# Substitutions in a nanobody directed at a Lacticaseibacillus DUF2922 protein

The target was a DUF2922 domain-containing protein from Lacticaseibacillus.

Target sequence: MLGNLVLTFLDSQNKKRNLTIREIPETVDPEAVKALVELITVQNFFGNDDISWYQSAYSAKLVLTTEKIYFSV

Starting nanobody, numbered sequentially along the chain: QVQLVESGGGLVQAGGSLRLSCAASGSISSIDTIGWYRQAPGKERELVAAIRLSDGSTYYADSVKGRFTISRDNAKNTVYLQMNSLKPEDTAVYYCAALRLAPIELYWGQGTQVTVSS

Predicted starting complex, target first:
């Protein structure tokens, strides 16, 4: 099953910023997710002159969606 | 798509030095950052050092500052970790990882064992 990996960071103004990666297997290694988040924060890749967007980690979650079809025509 | 091969691990006495290499191949032109992680038995994998390939900016974990130096050789597509003043606590499997930003992907090497004896 594939889900959306939602990474939430705090920017340099302490506001939340999300980064979503699609088509992630539900079997994704949580330690690999943690490693990815850490690496994104240490290189400060995103932002503008006044705001660094992914300055510190806040949370990471995998969002899985399942459907139970009760009827279809 | 991206292959990373670590080398340079081994057994060394406390106070000694080792130099690890991470050779990257494949679709590497879009790799933004390479990092070194380590994992000791029974512990979580931790980021030790990282280097951004575009400008050479570096990061070090507090536990290794002043002892470890990350560097790169763009001509060889290789990143190095110079580890000096090694301690038994540095014993771990060391992994390099490469970050691509578009799309966001993280690639891992197979790891190299570093053992520091007292």
């Amino acid at each position: 099953m594939l889900g959306n990996l939602v990474l939430t960071f705090l920017d340099s103004q302490n506001k939340k910023r999300n980064l979503t990666i699609r088509e992630i297997p539900e079997t994704v290694d949580p330690e690999a997710v943690k490693a990815l988040v850490e690496l994104i924060t240490v290189q400060n890749f995103f932002g503008n002159d006044d705001i660094s967007w992914y300055q510190s980690a806040y949370s990471a979650k995998l969002v899985l969606t399942t459907e139970k079809i009760y009827f279809s025509v | 798509q991206v292959q990373l091969v670590e080398s340079g691990g081994g057994l060394v006495q406390a106070g000694g030095s080792l130099r690890l290499s991470c050779a990257a191949s494949g679709s590497i032109s879009s790799i933004d950052t390479i990092g070194w992680y380590r994992q000791a038995p029974g512990k979580e994998r931790e980021l030790v050092a990282a280097i951004r390939l575009s400008d050479g900016s570096t990061y070090y974990a507090d536990s290794v500052k002043g002892r470890f130096t990350i560097s790169r050789d763009n001509a060889k597509n290789t990143v190095y970790l110079q580890m000096n003043s090694l301690k038994p606590e540095d014993t771990a499997v060391y992994y390099c990882a490469a970050l691509r930003l578009a799309p966001i992907e993280l690639y891992w090497g197979q790891g190299t064992q570093v053992t520091v004896s007292s």

All structures and changes in binding described here were predicted by a model, and none was measured.

## The CDRs along the target's helix and adjoining loop

The first variant changed the binder's Tyr59 to Leu, in CDR2, and was predicted to be deleterious. The tyrosine had rested against Val42, in a loop of the target, whereas with leucine the model could not place the binder reliably. Leucine is also hydrophobic, so the position may have needed the reach or flat face of the ring. The starting design remained the baseline.

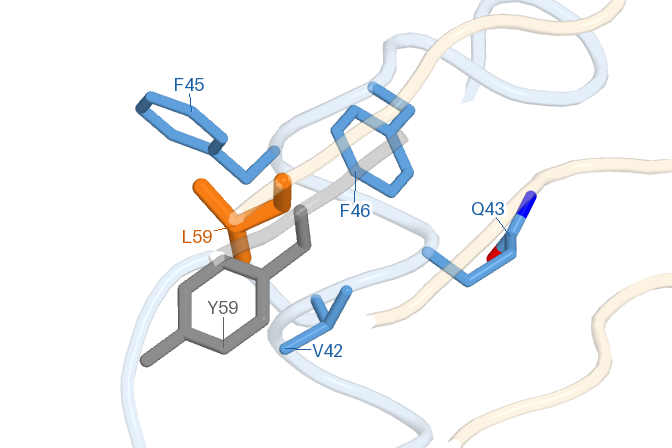
Tyr59 to Leu near the target's Val42, Gln43, Phe45 and Phe46, with the old side chain in gray, the new one in orange and target residues in blue. Throughout, dashed lines are the polar contacts of just the one model drawn; a bond that most other predictions lack is treated as absent in the text.

Combining Thr33 to Gln in CDR1 with Leu99 to Ile in CDR3 made binding far less likely, by the model. Both original residues had contacted Leu39 on the target's helix, and Thr33 had also reached the target's Phe45. The variant had no dependable bound structure. A polar amide might have suited this nonpolar surface poorly, or isoleucine's branching might have spoiled the fit, but the two effects could not be separated.

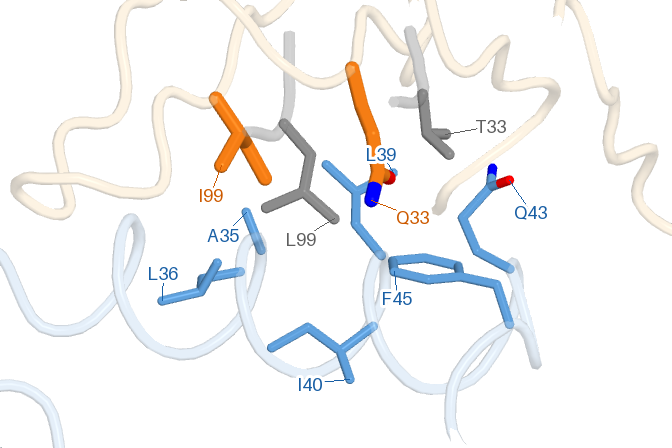
Thr33 to Gln and Leu99 to Ile, with the target's Ala35, Leu36, Leu39, Ile40, Gln43 and Phe45.

Ser57 to Asp in CDR2, together with Leu106 to Val in CDR3, was predicted to be deleterious. Ser57 had only grazed the target's Gln43, while Leu106 had lain against Ala35 and Leu36 of the target's helix. The variant's placement was uncertain, and either the added charge or the shorter hydrophobic side chain could have been responsible.

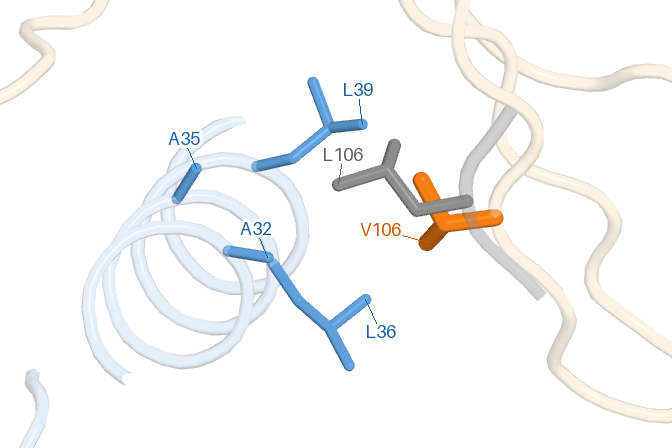
Leu106 to Val, with the target's Ala32, Ala35, Leu36 and Leu39.

Two adjacent CDR3 substitutions, Pro103 to Leu and Ile104 to Val, were together predicted to be neutral. Neither residue at position 103 made lasting contact with the target. Ile104 had touched the target's strand residues Leu19 and Ile21 as well as Leu36, and the shorter valine kept Ile21 and Leu36, which was apparently sufficient. The starting design was still the baseline.

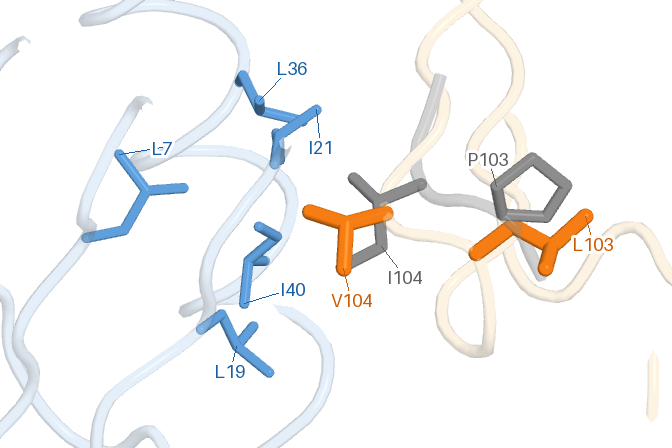
Pro103 to Leu and Ile104 to Val, with the target's Leu7, Leu19, Ile21, Leu36 and Ile40.

## Around the target's Phe45 and Phe46

A variant carrying Thr33 to Ile and Ser57 to Ala was more likely to bind, by the model, and became the baseline. Ile33 kept threonine's contacts with the target's Leu39 and Phe45 and extended to Phe46. Ala57 lightly touched the target's Phe45, where serine had brushed Gln43. Nearby, the binder's Asp32 met the target's Phe46, Arg52 gained a hydrogen bond to the Phe45 backbone, and Tyr59 reached Gln43, although the binder's Leu106 lost the target's Ala35.

Both substitutions removed a hydroxyl group, and isoleucine added nonpolar bulk while keeping threonine's branching. This plausibly suited the target's phenylalanines, though neither substitution could be credited alone.

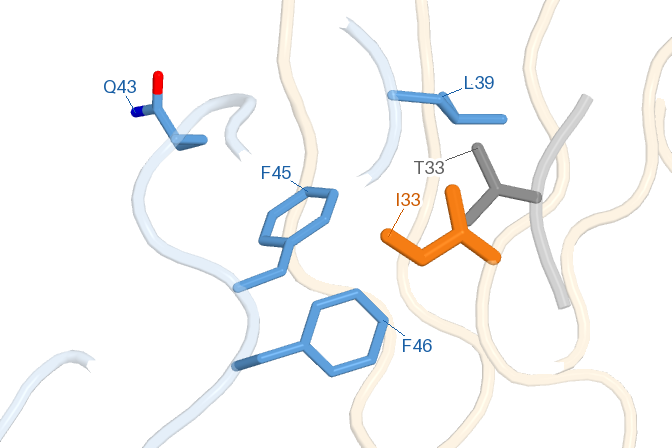
Thr33 to Ile, with the target's Leu39, Gln43, Phe45 and Phe46.

Asp32 to Phe with Ile33 to Leu, both in CDR1, was predicted to be strongly deleterious. Asp32 had bordered the target's Phe46, and Ile33 had engaged Leu39, Phe45 and Phe46, but the variant yielded no reliable complex. More hydrophobic surface was evidently not enough. The bulky ring may have crowded the site, or leucine may have lacked the shape that let isoleucine fit.

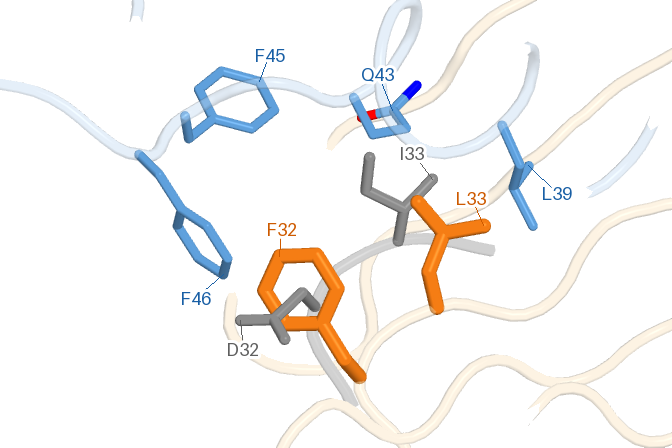
Asp32 to Phe and Ile33 to Leu, with the target's Leu39, Gln43, Phe45 and Phe46.

Tyr59 to Leu was tried again on the new baseline, where it left the binder far less likely to bind, by the model. The tyrosine now spanned the target's Val42 and Gln43, and its replacement again made the binding arrangement uncertain. The agreement between the two backgrounds suggested that leucine could not reproduce the ring's fit against this loop.

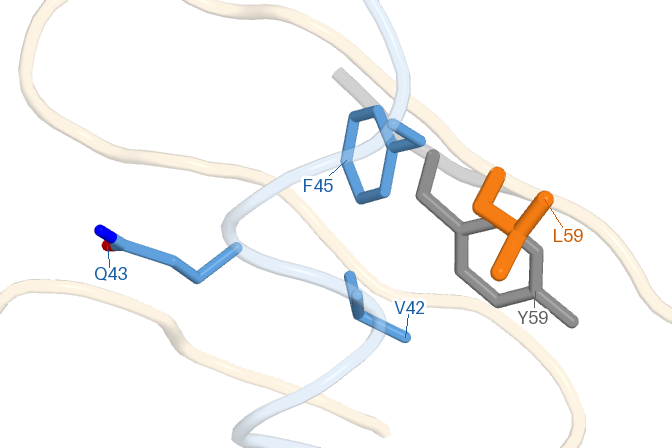
Tyr59 to Leu, with the target's Val42, Gln43 and Phe45.

Shortening Leu101 to Val in CDR3 was also predicted to be strongly deleterious. Leucine had reached the target's Ile40 and Phe46, whereas the valine variant could not be positioned with confidence. Valine branches close to the backbone and probably fell short of these side chains. The baseline kept Ile33 and Ala57 as its only substitutions.

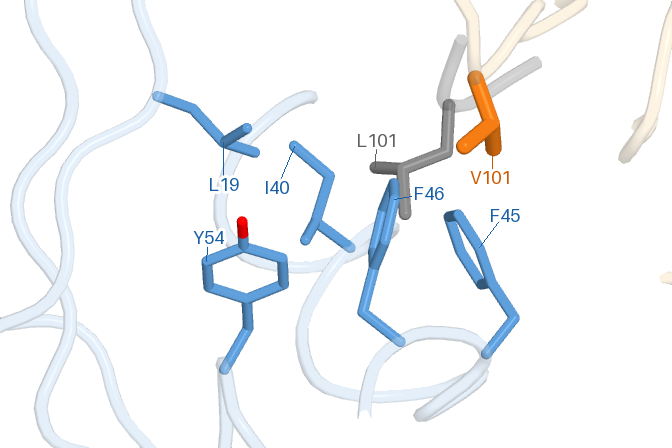
Leu101 to Val, with the target's Leu19, Ile40, Phe45, Phe46 and Tyr54.

## The middle of CDR3 and the CDR2 face

Pairing Ile31 to Leu in CDR1 with Ile104 to Val in CDR3 was predicted to be beneficial, and both were carried forward. Position 31 had no persistent contact with the target before or after, and Val104 touched the same target residues as isoleucine had: Leu19, Ile21 and Leu36. The contacts therefore did not explain the gain.

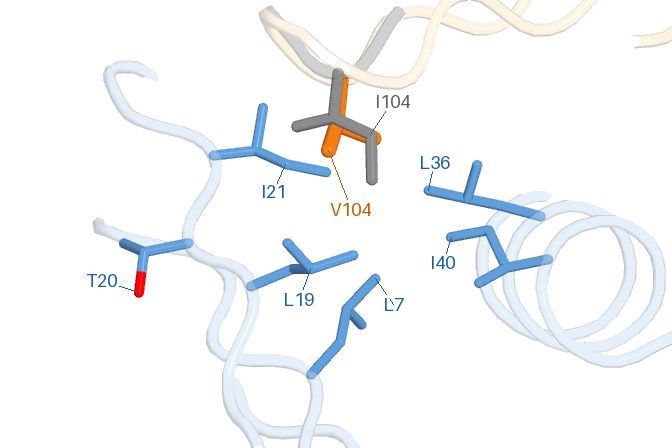
Ile104 to Val, with the target's Leu7, Leu19, Thr20, Ile21, Leu36 and Ile40.

Arg52 to Pro, in CDR2, made binding much less likely, by the model, and was discarded. Arginine had both lain against the target's Phe45 and hydrogen-bonded to its backbone. No trustworthy complex emerged with proline, which cannot donate a hydrogen bond, has little reach and may also have distorted CDR2.

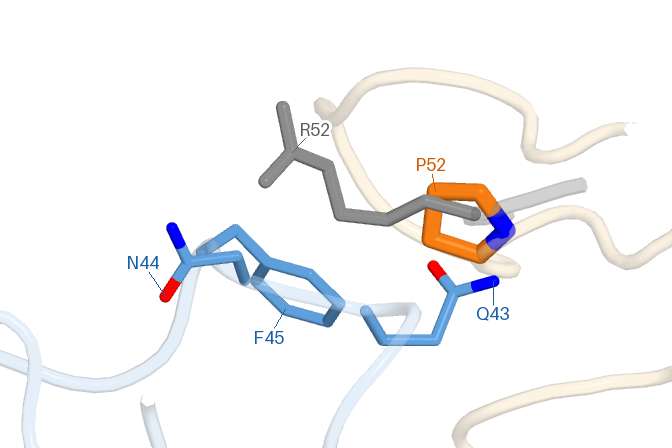
Arg52 to Pro, with the target's Gln43, Asn44 and Phe45.

The single substitution Leu101 to Met was predicted to be beneficial and entered the baseline. In the preceding baseline, leucine had contacted the target's Phe46 and Tyr54; methionine kept both and reached Ile40 as well. Its longer, flexible side chain, with a sulfur that sits well against aromatic rings, probably filled this space more completely. Together with the valine result, this suggested that reach mattered at position 101.

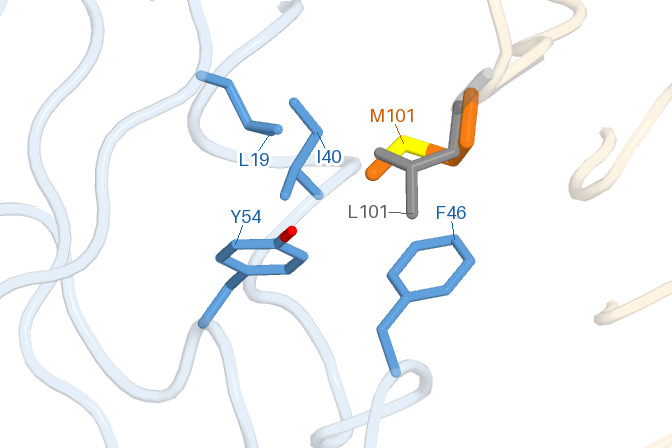
Leu101 to Met, with the target's Leu19, Ile40, Phe46 and Tyr54.

Enlarging Ala50 to Tyr in CDR2 was predicted to be strongly deleterious. Alanine had only skimmed the target's Leu39 and Phe45, while tyrosine pressed against Leu39, Val42 and Gln43 and hydrogen-bonded to the Val42 backbone. The binder's Ile33 also picked up the target's Gln43. However, the binder's Asp32 and Ile33 both lost the target's Phe46, and Arg52 lost its hydrogen bond to Phe45. The ring seemed to have displaced the target's loop relative to the binder, at a cost that its own contacts did not repay. Ala50 was retained.

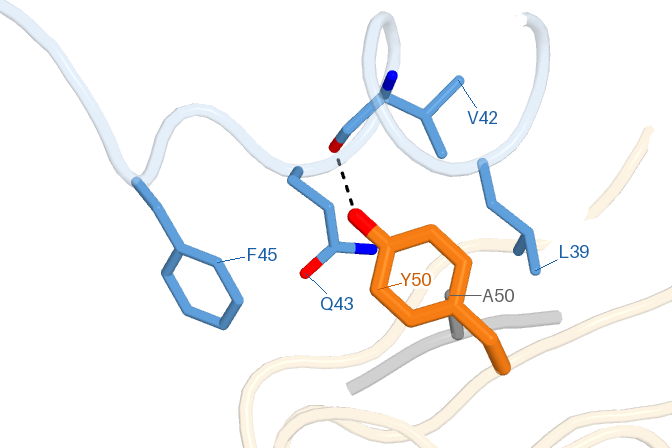
Ala50 to Tyr, with the target's Leu39, Val42, Gln43 and Phe45.

## CDR3 opposite the target's Leu39 and Ile40

With Leu99 changed to Val, the binder was less likely to bind, by the model. Leucine had bridged the target's Leu39, Ile40 and Phe46, whereas valine touched Leu36 and Leu39. The binder's framework residue Tyr37 gained a hydrogen bond to the target's Glu38 and a contact with Leu39, but these did not compensate. Valine appeared too short to link the helix with the aromatic loop.

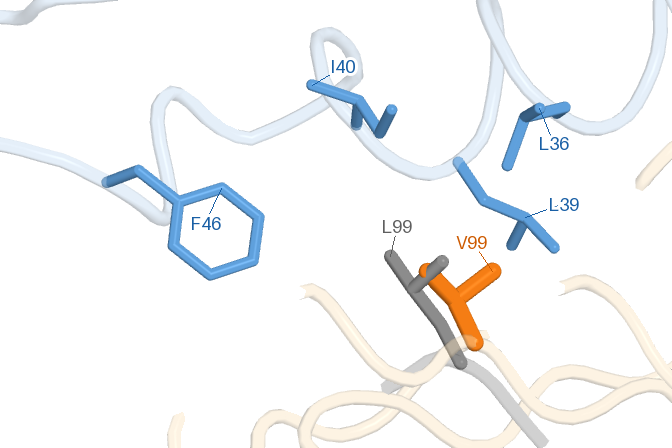
Leu99 to Val, with the target's Leu36, Leu39, Ile40 and Phe46.

The prediction for Arg52 to Lys combined with Leu99 to Glu was strongly deleterious. Arg52 had held the target's Phe45, and Leu99 had sat among Leu39, Ile40 and Phe46; the variant had no well-defined placement. Lysine keeps arginine's charge but lacks its flat, hydrogen-bonding guanidinium group, while glutamate brought a charge to a nonpolar site. The share of each in the loss was unresolved.

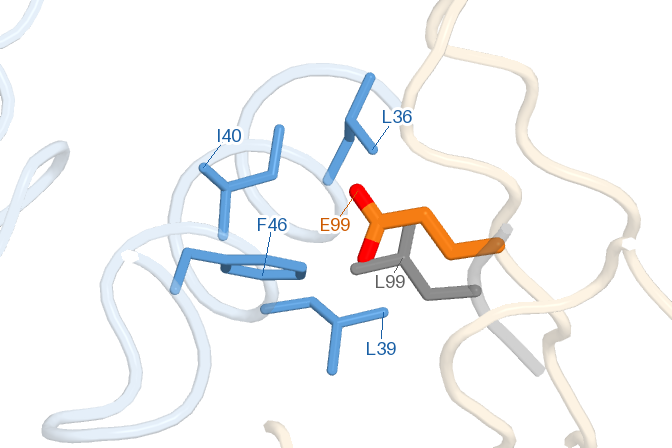
Leu99 to Glu, with the target's Leu36, Leu39, Ile40 and Phe46.

On its own, Leu99 to Asp made binding far less likely, by the model, and again no reliable complex was obtained. Aspartate resembles leucine in shape, but the target's Leu39, Ile40 and Phe46 offer a carboxylate nothing in exchange for the water it would lose. Burial of charge was thus a likely explanation, and may also have contributed in the glutamate variant. Leu99 stayed in the baseline.

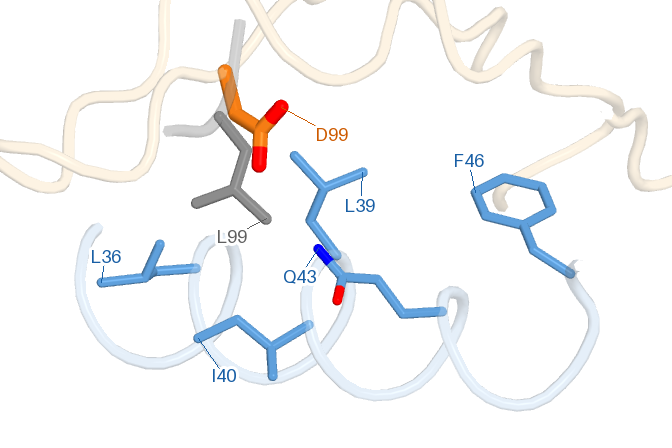
Leu99 to Asp, with the target's Leu36, Leu39, Ile40, Gln43 and Phe46.

## From the target's strands to its aromatic loop

Reverting Val104 to Ile was predicted to be neutral, so valine was kept. In this baseline valine touched the target's Ile21 and Leu36, and isoleucine added Leu19 to no evident advantage. The position seemed to accept either residue. This hinted that the earlier paired gain owed more to the binder's Leu31, although that substitution was never examined alone.

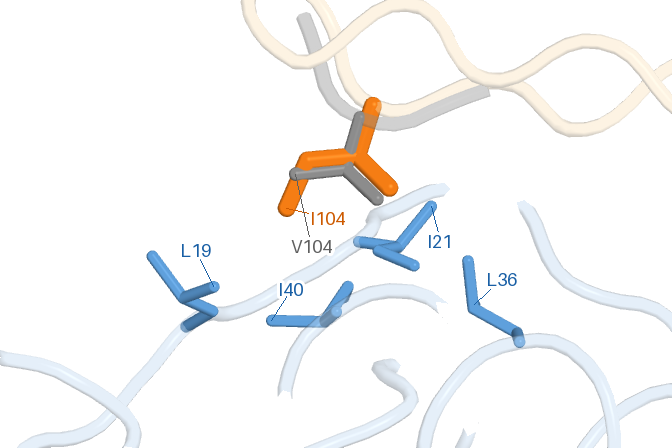
Val104 to Ile, with the target's Leu19, Ile21, Leu36 and Ile40.

Leu106 to Trp was predicted to be deleterious. Leucine had covered the target's Ala35 and Leu36, whereas tryptophan kept Leu36, gave up Ala35 and extended to Ile21 and Ile24. The indole may have been too large to lie in leucine's place along the helix.

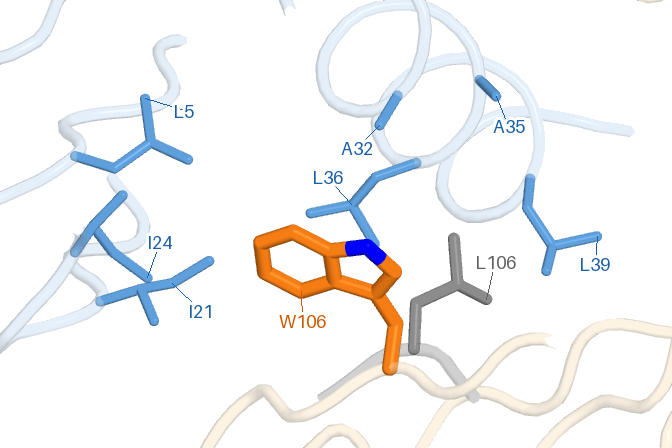
Leu106 to Trp, with the target's Leu5, Ile21, Ile24, Ala32, Ala35, Leu36 and Leu39.

Leu106 to Phe left the binder about as likely to bind, by the model, and was not adopted. Phenylalanine preserved leucine's contacts with the target's Ala35 and Leu36 and added Leu39. An aromatic ring was therefore tolerated here, perhaps because this smaller one could remain against Ala35, but the extra contact brought no predicted benefit.

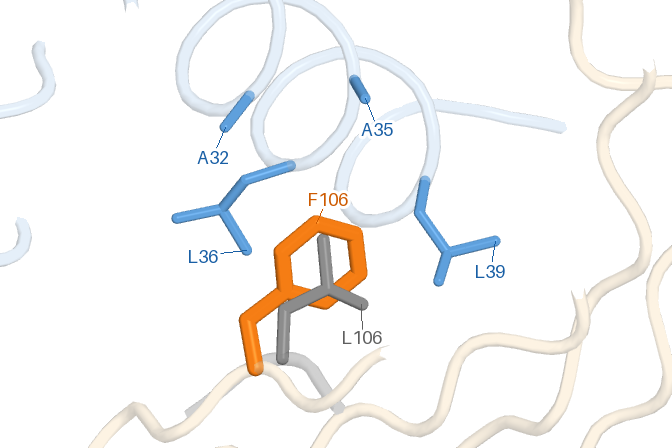
Leu106 to Phe, with the target's Ala32, Ala35, Leu36 and Leu39.

Ile33 to Gly together with Ala57 to Ser was predicted to be strongly deleterious. Isoleucine had engaged the target's Leu39, Phe45 and Phe46, but glycine made only glancing contact with Gln43 and Phe45. Ala57, by now settled against the target's Phe45, gave way to a serine with no stable contact.

The surroundings also rearranged. The binder's Asp32 moved from the target's Phe46 to Phe45, Arg52 lost its hydrogen bond to Phe45, and Tyr59 lost Gln43. New hydrogen bonds from the backbones of the binder's Ile51 and Arg52 to the target's Gln43 did not offset this. Removing nonpolar support from the phenylalanines probably unseated the loop, though the two substitutions were not separated.

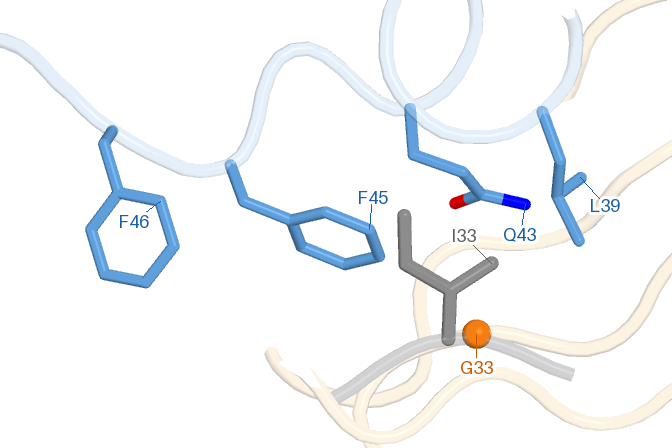
Ile33 to Gly, with the target's Leu39, Gln43, Phe45 and Phe46.

## The interface as a whole

The best design was the baseline established by Leu101 to Met, which also carried Ile31 to Leu, Thr33 to Ile, Ser57 to Ala and Ile104 to Val. By the model, it was far more likely to bind than the starting nanobody, and its interface was predicted with confidence.

Final sequence: QVQLVESGGGLVQAGGSLRLSCAASGSISSLDIIGWYRQAPGKERELVAAIRLSDGATYYADSVKGRFTISRDNAKNTVYLQMNSLKPEDTAVYYCAALRMAPVELYWGQGTQVTVSS

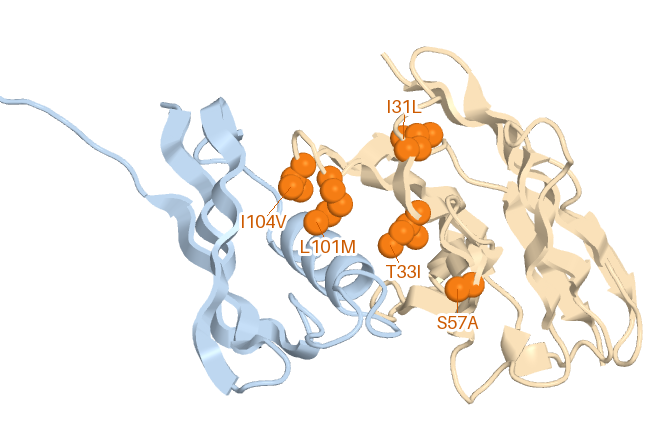
The final complex, with the target in pale blue, the binder in pale orange and the side chains that differ from the start as orange spheres.

The predictions favored close nonpolar packing around the target's Leu39, Ile40, Phe45 and Phe46. On the binder, this meant isoleucine at 33, introduced together with alanine at 57, leucine at 99, and the long, flexible methionine at 101, which also reached the target's Tyr54. Arg52, hydrogen-bonded to the target's Phe45 backbone, and Tyr59, against Val42 and Gln43, were favored over the replacements tried.

The patch around the target's Ile21, Ala35 and Leu36 was more permissive, accepting valine or isoleucine at binder position 104 and leucine or phenylalanine at 106. The binder's framework residues Tyr37, Leu47 and Trp108 also lay along the helix, and its Glu44 formed a salt bridge with the target's Lys34, but none of these was varied.

The predictions argued against negative charge at binder position 99, shortening to valine at 99 or 101, proline at 52, leucine at 59, and the bulk of tyrosine at 50 or tryptophan at 106. Above all, they favored side chains sized to keep the target's Phe45 and Phe46 engaged, over new contacts gained at the expense of that grip.